The target is a PKD domain of the human dyslexia-associated protein KIAA0319. The site spans a face of beta strands and the adjoining loops, mixing hydrophobic and charged side chains.

Target sequence: RARAGGRHVLVLPNNSITLDGSRSTDDQRIVSYLWIRDGQSPAAGDVIDGSDHSVALQLTNLVEGVYTFHLRVTDSQGASDTDTATVEVQPD

The starting antibody Fv: VH: QVQLQESGPGLVKPSQTLSLTCSFSGFSLSTSNRVVGWIRQPSGKGLEWLAHIKSSGDINYNPSLKSRLTISKDTSKNQVSLKITSVTAADTAVYFCAHYLPQDGYFDYWGQGTLVTVSS VL: DIQMTQSTSSLSASVGDRVTITCRASQSILMELNWYQQKPGKAVKLLIYYTDFLQSGVPSRFSGSGSGTDYTLTISSLQQEDFATYFCQQSRELPWTFGQGTKLEIK

This is the structural model for those sequences.
């Protein structure tokens, strides 16, 4: 089961966050984590060091808006599951 | 709104260098983390990714064509350029530029394409 | 390089039909598969990203599915404006590669 961490709120000038997928579980070993930005999210924010393919997504330089990220986990048998996290970035 | 438009020579003779320009608006390669890439489509054939350049200046080329490709950007003009050297008839295609974010592997906005014909 | 194959190059259908277009990868791409629509004289349009996420502004009659090496694009009730060529593309590894396309024609 994918576990993306639910809803987060940031208030500018704080514009960095880590989304943690480590609570994801599976009967089989999870072999892949992929964080997918929902297309309705602002086209801002930087992914650090390919972390969108890691258990923890590291984001910087977020701007005001609501971001949706989908965490897809895939097990050793090729089965996948998806969960969603949101980051709301509010003005100061 | 992201918009891209290709311009090119229309007709190029074999062995010459093909030069293409992608002009874009709605984003910047100097102040945001964006990618502009080039894709081509020979007549009656599928799409072939050629190269991309990121806001950071990082570049990747399709290995099958790398020796003939040069991509560059002019961030003050919101332009990206592609050169293909030593062209042959196999380089006849419609050339597209497209936008994506560095973390995304999909091209969310495309130009309309420009036809380049290599003919003597 | 990962090869993408769309075994059907042309497909005839009528308005209102359910249409399925298939795409196969030469190795597992872990659902990093995107779909595009191309009409003559128009910019290529993204439809589906990462197998099953619908791009904003794309009608809900479009959907995607698949895993491993086998992927499908489905149009649940074909409309007149859906007659076009459809391409799949993998984003698992560079170079990005595309299928050869499937042209959807009016019957």
């Amino acid at each position: 089961r994918a576990r993306a961490g639910g809803r987060h709120v940031l208030v500018l000038p704080n514009n960095s966050i880590t989304l943690d997928g480590s609570r994801s579980t599976d009967d089989q070993r999870i072999v892949s984590y992929l964080w997918i930005r929902d297309g309705q999210s602002p086209a801002a924010g930087d992914v650090i060091d390919g972390s969108d393919h890691s258990v923890a997504l590291q984001l910087t330089n977020l701007v005001e808006g609501v971001y949706t990220f989908h965490l897809r986990v895939t097990d050793s048998q090729g089965a996948s599951d998806t969960d969603t996290a949101t980051v709301e970035v509010q003005p100061d | 709104q992201v918009q891209l438009q290709e311009s090119g020579p229309g007709l190029v003779k074999p062995s010459q260098t093909l030069s293409l320009t992608c002009s874009f608006s709605g984003f910047s390669l100097s102040t945001s983390n964006r990618v502009v890439g080039w894709i081509r489509q020979p007549s009656g054939k599928g799409l072939e990714w050629l190269a991309h350049i990121k806001s950071s200046g990082d570049i990747n080329y399709n290995p099958s064509l790398k020796s003939r490709l040069t991509i560059s950007k002019d961030t003050s003009k919101n332009q990206v350029s592609l050169k293909i050297t030593s062209v042959t008839a196999a380089d006849t295609a419609v050339y597209f530029c497209a936008h994506y974010l560095p973390q995304d592997g999909y091209f969310d906005y495309w130009g309309q394409g420009t036809l380049v014909t290599v003919s003597s | 390089d990962i090869q993408m194959t769309q075994s059907t190059s042309s497909l005839s259908a009528s308005v209102g039909d359910r249409v399925t277009i298939t795409c196969r990868a030469s190795q597992s791409i872990l659902m990093e598969l995107n779909w595009y629509q191309q009409k003559p004289g128009k910019a290529v349009k993204l439809l589906i990203y990462y197998t099953d996420f619908l791009q904003s502004g794309v009608p809900s009659r479009f959907s995607g599915s698949g895993s491993g090496t086998d992927y499908t694009l489905t149009i649940s009730s074909l409309q007149q404006e859906d007659f076009a060529t459809y391409f799949c593309q993998q984003s698992r590894e560079l170079p990005w590669t595309f299928g050869q396309g499937t042209k959807l024609e009016i019957k």

All structures and binding outcomes here are computed, and none has been tested by experiment. Numbering is sequential along each chain, and antibody residues are marked heavy or light.

At the start, light Y49, Y50 and F53 gather around target I36, while heavy N33 hydrogen-bonds to target D46. Salt bridges join heavy D104 to target R37 and light D52 to target R72. Each candidate is made from the template, the best design so far.

Q: Heavy G105, in CDR-H3, has no steady contact with the target. What does heavy G105→R do?

A: It is predicted to strengthen binding, and this candidate becomes the template. The arginine forms a salt bridge with target D52 and a hydrogen bond to target H53, probably helping by reaching a loop that glycine cannot.

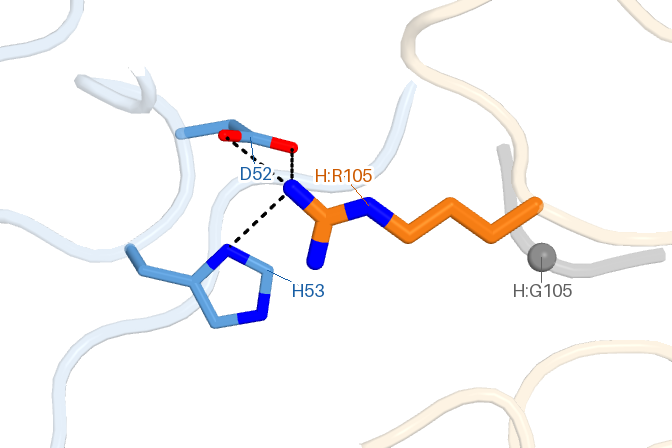
Heavy G105→R, with the old residue in gray, the new in orange, and target D52 and H53 in blue. Here and below, any dashes link polar atoms that lie close in one sampled model; the text goes by what most predictions agree on, which may be fewer bonds.

Q: Heavy F107, also in CDR-H3, makes no lasting target contact. How does heavy F107→Y fare?

A: Predicted binding is about the same, so the template stays. The tyrosine finds no target partner either. Heavy R105 loses its bonds to target D52 and H53 without evident cost, so those bonds alone may not explain its value.

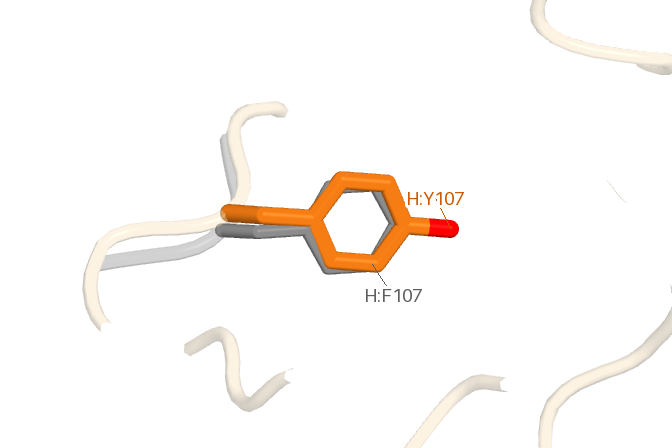
Heavy F107→Y, with no target residue close enough to draw.

Q: Heavy I59 and N60, in CDR-H2, do not engage the target, while heavy R105 meets target D52 and H53. What follows from heavy I59→K/N60→S/R105→G?

A: The candidate scores below the template and is dropped. None of the new residues holds a target contact. Losing the arginine is the likeliest cause, since that undoes the earlier gain.

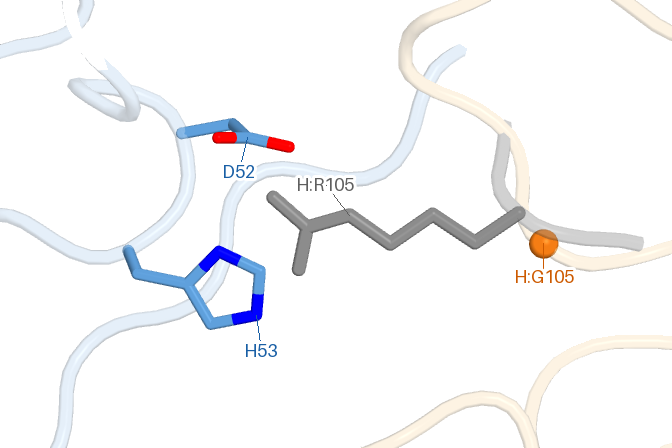
Heavy R105→G beside target D52 and H53.

Q: Light D52, in CDR-L2, forms a salt bridge with target R72. What if light D52→N removes the charge?

A: Expected affinity hardly moves, and the template is kept. Asparagine hydrogen-bonds to target R72, suggesting that a neutral polar partner suffices here.

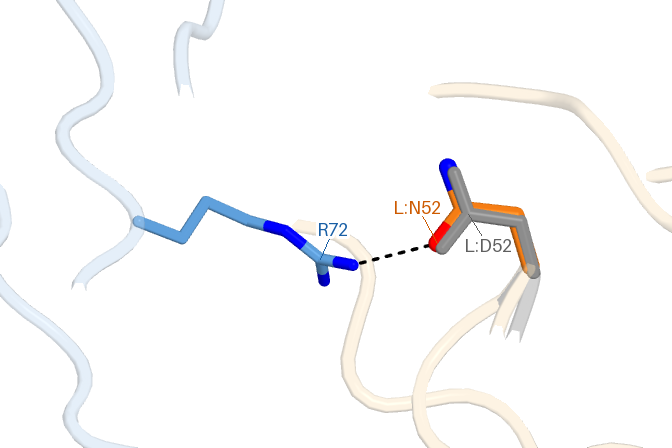
Light D52→N beside target R72.

Q: Light E32 touches target L34 and H53, light Y49 meets target I36 and G39, and light Y50 contacts target L34, I36 and R72. What about light E32→N/Y49→L/Y50→I?

A: Predicted binding is far weaker, and the mutations are discarded. The complex cannot be modelled reliably, so new contacts are unknown. Smaller aliphatic side chains may fail to cover the strands as the tyrosines do, but no single mutation can be blamed.

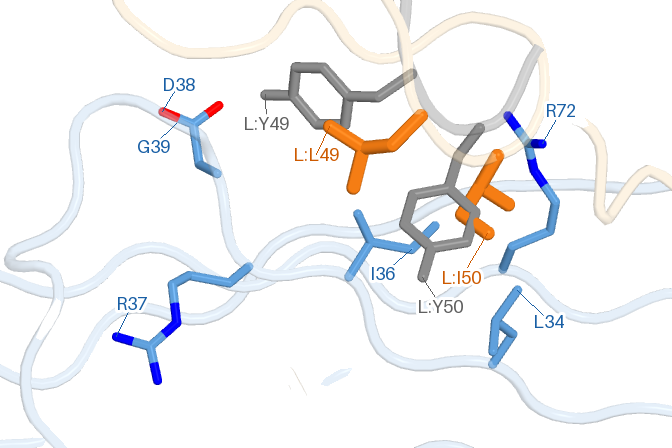
Light Y49→L/Y50→I with target L34, I36, R37, D38, G39 and R72.

Q: Heavy R34, in CDR-H1, only grazes target A43 in the template. What comes of heavy R34→Q?

A: It scores level with the template and is not adopted. Glutamine grazes the same alanine, so the positive charge appears dispensable.

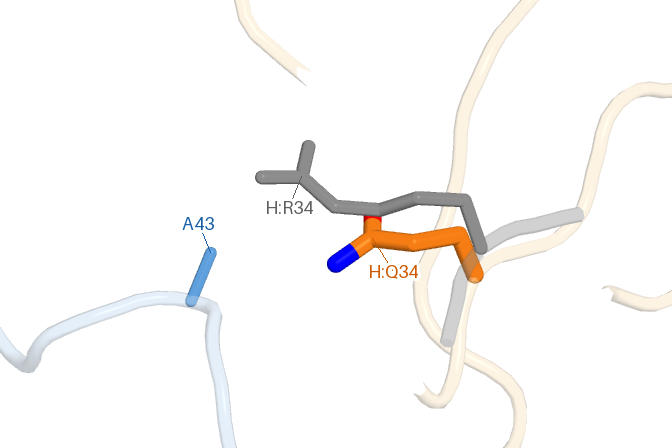
Heavy R34→Q near target A43.

Q: Heavy L101, in CDR-H3, rests against target R37 and A43. How does heavy L101→E compare?

A: It is predicted to weaken binding, so leucine stays. Glutamate keeps the contact with target A43 and forms a salt bridge with target R37, while light M31 loses its backbone hydrogen bond to target R72. Heavy D104 already pairs with target R37, and drawing another acid out of water may cost more than it returns.

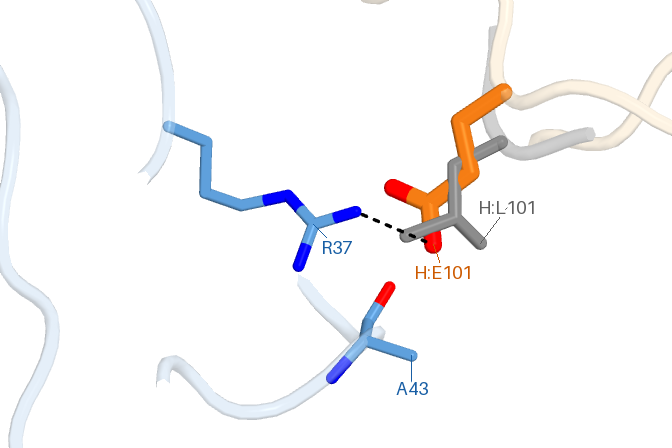
Heavy L101→E with target R37 and A43.

Q: Light T51, in CDR-L2, just brushes target R72. What does light T51→D bring?

A: Predicted binding is essentially unchanged, and the template stands. Aspartate also only brushes the arginine, apparently too poorly placed for a salt bridge.

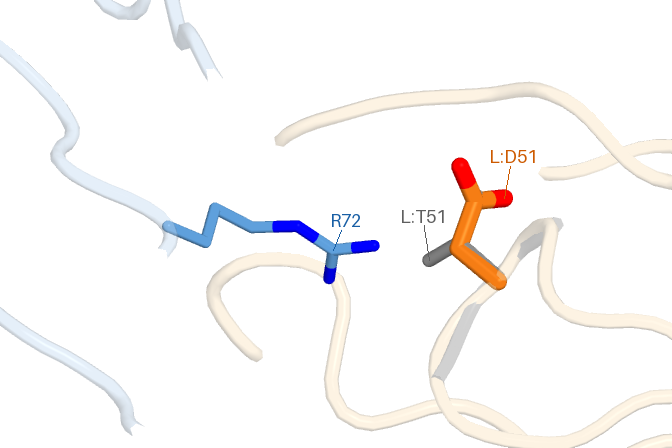
Light T51→D near target R72.

Q: Heavy R34 skims target A43, and heavy N60 and P102 have no regular target partner. What is the effect of heavy R34→Q/N60→Y/P102→S?

A: The candidate scores about even and is set aside. None of the new residues engages the target. Heavy S32 and N33 gain hydrogen bonds to the target loop from A43 to D46, perhaps offset by contacts lost at heavy L101 and R105.

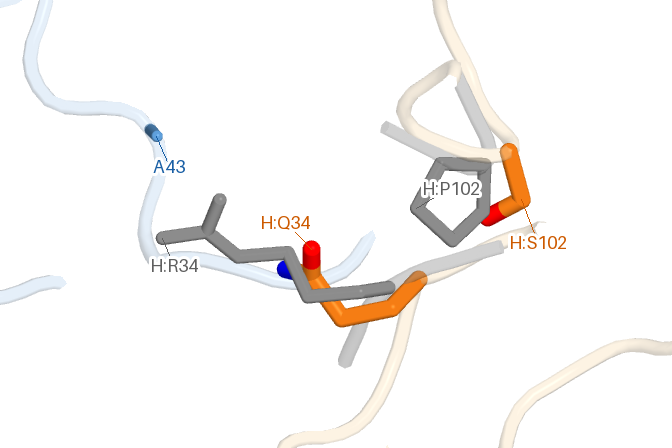
Heavy R34→Q/P102→S with target A43.

Q: Heavy L101 lies against target R37 and A43. What happens with its isomer, in heavy L101→I?

A: Little change in affinity is expected, and leucine is retained. Isoleucine keeps only the contact with target A43, while heavy Q103 gains contacts with target W35 and D52. The position seems to accept another hydrophobic side chain more readily than an acid.

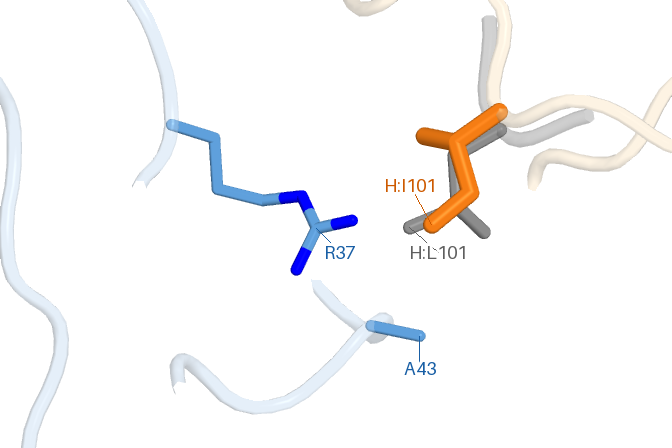
Heavy L101→I with target R37 and A43.

Q: Heavy S56 in CDR-H2 and heavy Y100 and F107 in CDR-H3 all lack steady target contacts. How does heavy S56→N/Y100→R/F107→Y fare?

A: The combination is predicted to stabilize the complex and becomes the template. The new residues still hold no target contact, while heavy R105 settles against target H53 and loses its salt bridge. The contacts do not explain the gain, though altered loop shape might. Heavy F107→Y was neutral alone, which points to the other mutations or the combination.

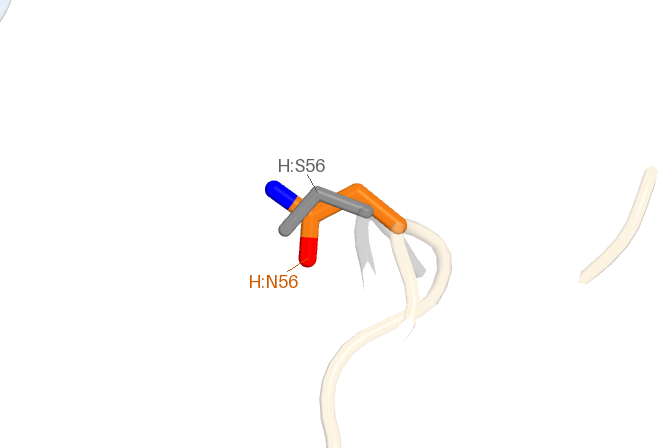
Heavy S56→N, with no target residue within drawing range.

Q: Heavy T31, in CDR-H1, has no persistent target contact. What does heavy T31→S change?

A: Predicted binding stays much the same, as does the serine's lack of a partner, and the template is kept. The lost methyl group seems unimportant.

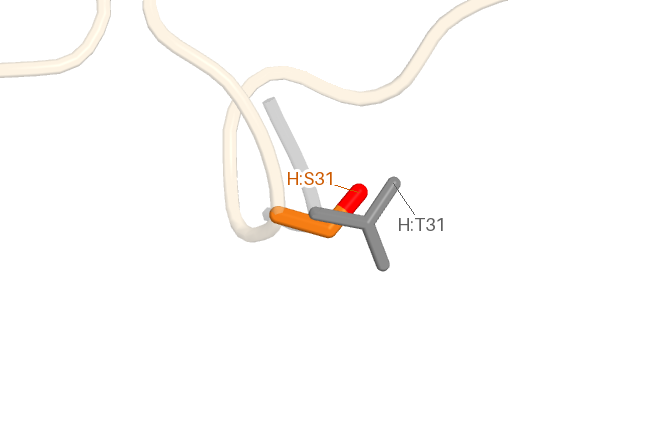
Heavy T31→S, with no target residue near enough to show.

Q: Light L30, in CDR-L1, lightly touches target S32. What about light L30→Y?

A: It scores on a par with the template and is not carried forward. The ring lies against target S32 and T74, but covering these small polar residues apparently adds little.

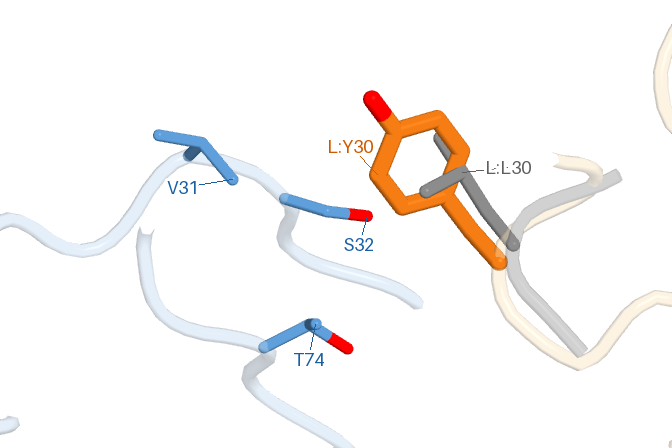
Light L30→Y with target V31, S32 and T74.

Q: Heavy N60 does not engage the target. What does heavy N60→S do alone?

A: No real shift in affinity is predicted, and the template stays. Serine makes no steady contact either, which supports the idea that this mutation was a bystander when it accompanied heavy R105→G.

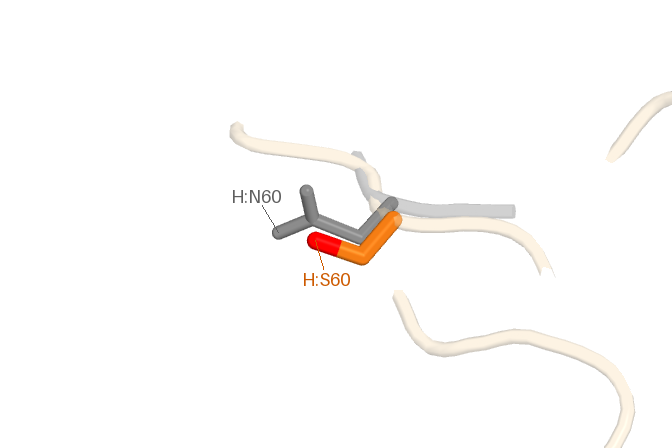
Heavy N60→S, with no target residue close enough to appear.

Q: Heavy P102 sits in CDR-H3 without a steady target contact. What follows from heavy P102→T?

A: It is expected to enhance affinity slightly, giving a new template. Threonine has no target partner itself, but heavy S32 takes over hydrogen bonding to target D46 from heavy N33, which now bonds to the backbone of target A43 and G45. Replacing the rigid proline may let neighboring loops settle differently.

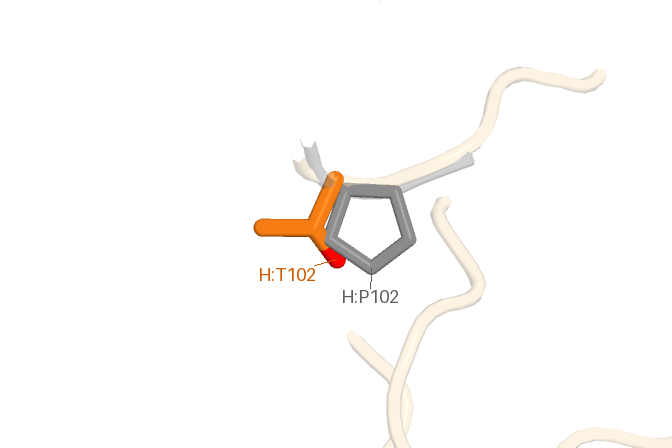
Heavy P102→T, with no target residue in drawing range.

Q: Heavy R34 grazes target A43, while heavy N56 and Y107 hold no target contact. How does heavy R34→Q/N56→S/Y107→F compare?

A: It is predicted to destabilize the complex and is dropped. The new residues make no steady contacts, and heavy D58 comes near target D49, a possible repulsion. Since heavy R34→Q was neutral earlier, partly undoing the adopted trio is a plausible cause, though this is not isolated.

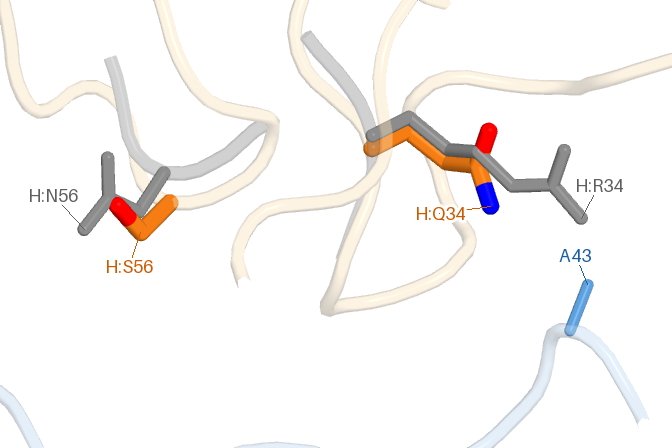
Heavy R34→Q/N56→S with target A43.

Q: Light M31, in CDR-L1, leans on target R72. What comes of light M31→W?

A: Predicted binding is weaker, so methionine remains. Tryptophan touches target T74 and S80 as well as R72, and this wider contact does not explain the loss. The rigid ring may fit less comfortably than a flexible chain.

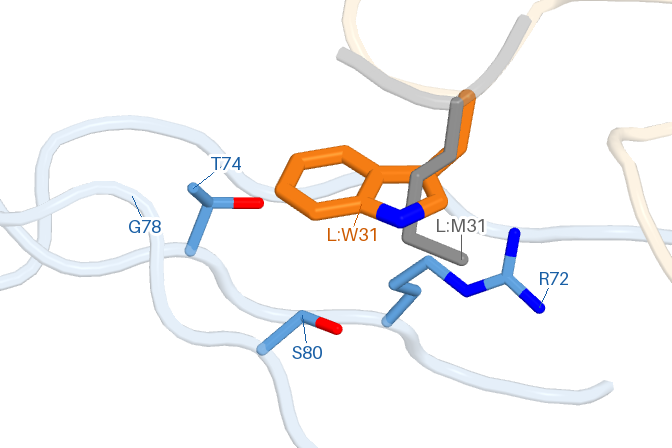
Light M31→W with target R72, T74, G78 and S80.

Q: Heavy R105 rests on target H53, heavy Y106 brushes target R37, and light Y50 covers target L34 and I36 while its backbone bonds to target R72. What about heavy R105→Q/heavy Y106→Q/light Y50→G?

A: The set is expected to reduce affinity and is not kept. Heavy Q105 only skims target D52, heavy Q106 has no lasting contact, and light G50 retains just the backbone bond. Lost packing against target L34, I36 and H53 probably matters, but the contributions cannot be separated.

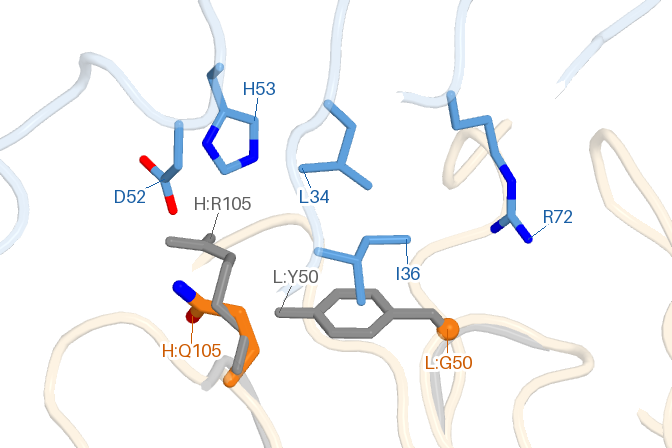
Light Y50→G and heavy R105→Q with target L34, I36, D52, H53 and R72.

Q: Light E32, in CDR-L1, touches target L34 and hydrogen-bonds to target H53. What does light E32→Y do?

A: It scores below the template, which stands. Tyrosine keeps both interactions and also presses against target H53, but heavy R105 loses its packing there, and light Y50 loses target L34. The ring probably crowds its neighbors.

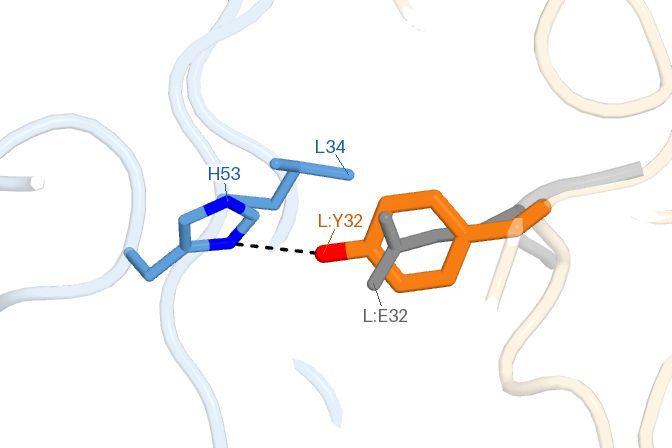
Light E32→Y with target L34 and H53.

The best design overall carries heavy S56→N/Y100→R/P102→T/G105→R/F107→Y with an unchanged light chain. Its predicted binding is far stronger than that of the start, and its interface is modelled with moderate confidence.

Final sequence: VH: QVQLQESGPGLVKPSQTLSLTCSFSGFSLSTSNRVVGWIRQPSGKGLEWLAHIKSNGDINYNPSLKSRLTISKDTSKNQVSLKITSVTAADTAVYFCAHRLTQDRYYDYWGQGTLVTVSS VL: DIQMTQSTSSLSASVGDRVTITCRASQSILMELNWYQQKPGKAVKLLIYYTDFLQSGVPSRFSGSGSGTDYTLTISSLQQEDFATYFCQQSRELPWTFGQGTKLEIK

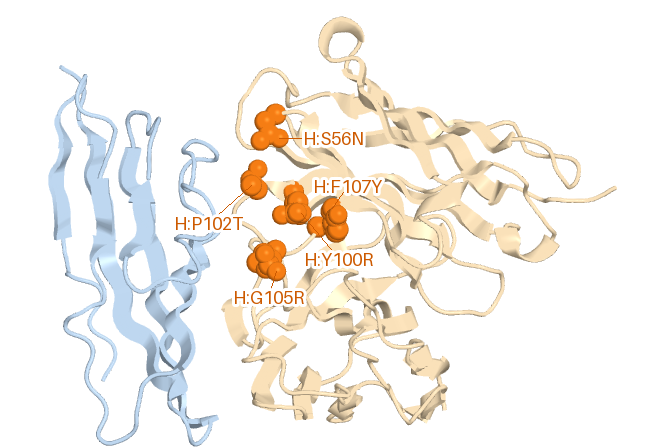
The whole final complex, with the target in pale blue, the binder in pale orange and side chains that differ from the start as orange spheres.

Across the target's strands, the predictions favor keeping aromatic rings at light 49 and 50 over the patch formed by target L34 and I36, although these positions changed only alongside others. Light F53 adds to that cover but is untested. Beside target R72, they favor flexible methionine at light 31 and accept either aspartate or asparagine at light 52.

On the heavy chain, they favor arginine at 105, reaching target H53, and a hydrophobic side chain at 101, against target A43. Heavy D104 pairs with target R37, and heavy S32 and N33 supply hydrogen bonds to the target loop from A43 to D46, though none of these is varied. Positions without direct contact also count: the heavy N56/R100/Y107 combination is favored as a group, and heavy T102 slightly.

The predictions argue against glutamate at heavy 101, bulky rings at light 31 or 32, and combinations that strip away the light-chain tyrosines or heavy R105. An added salt bridge or a wider contact does not by itself improve predicted binding, so each mutation is best judged together with what its neighbors lose.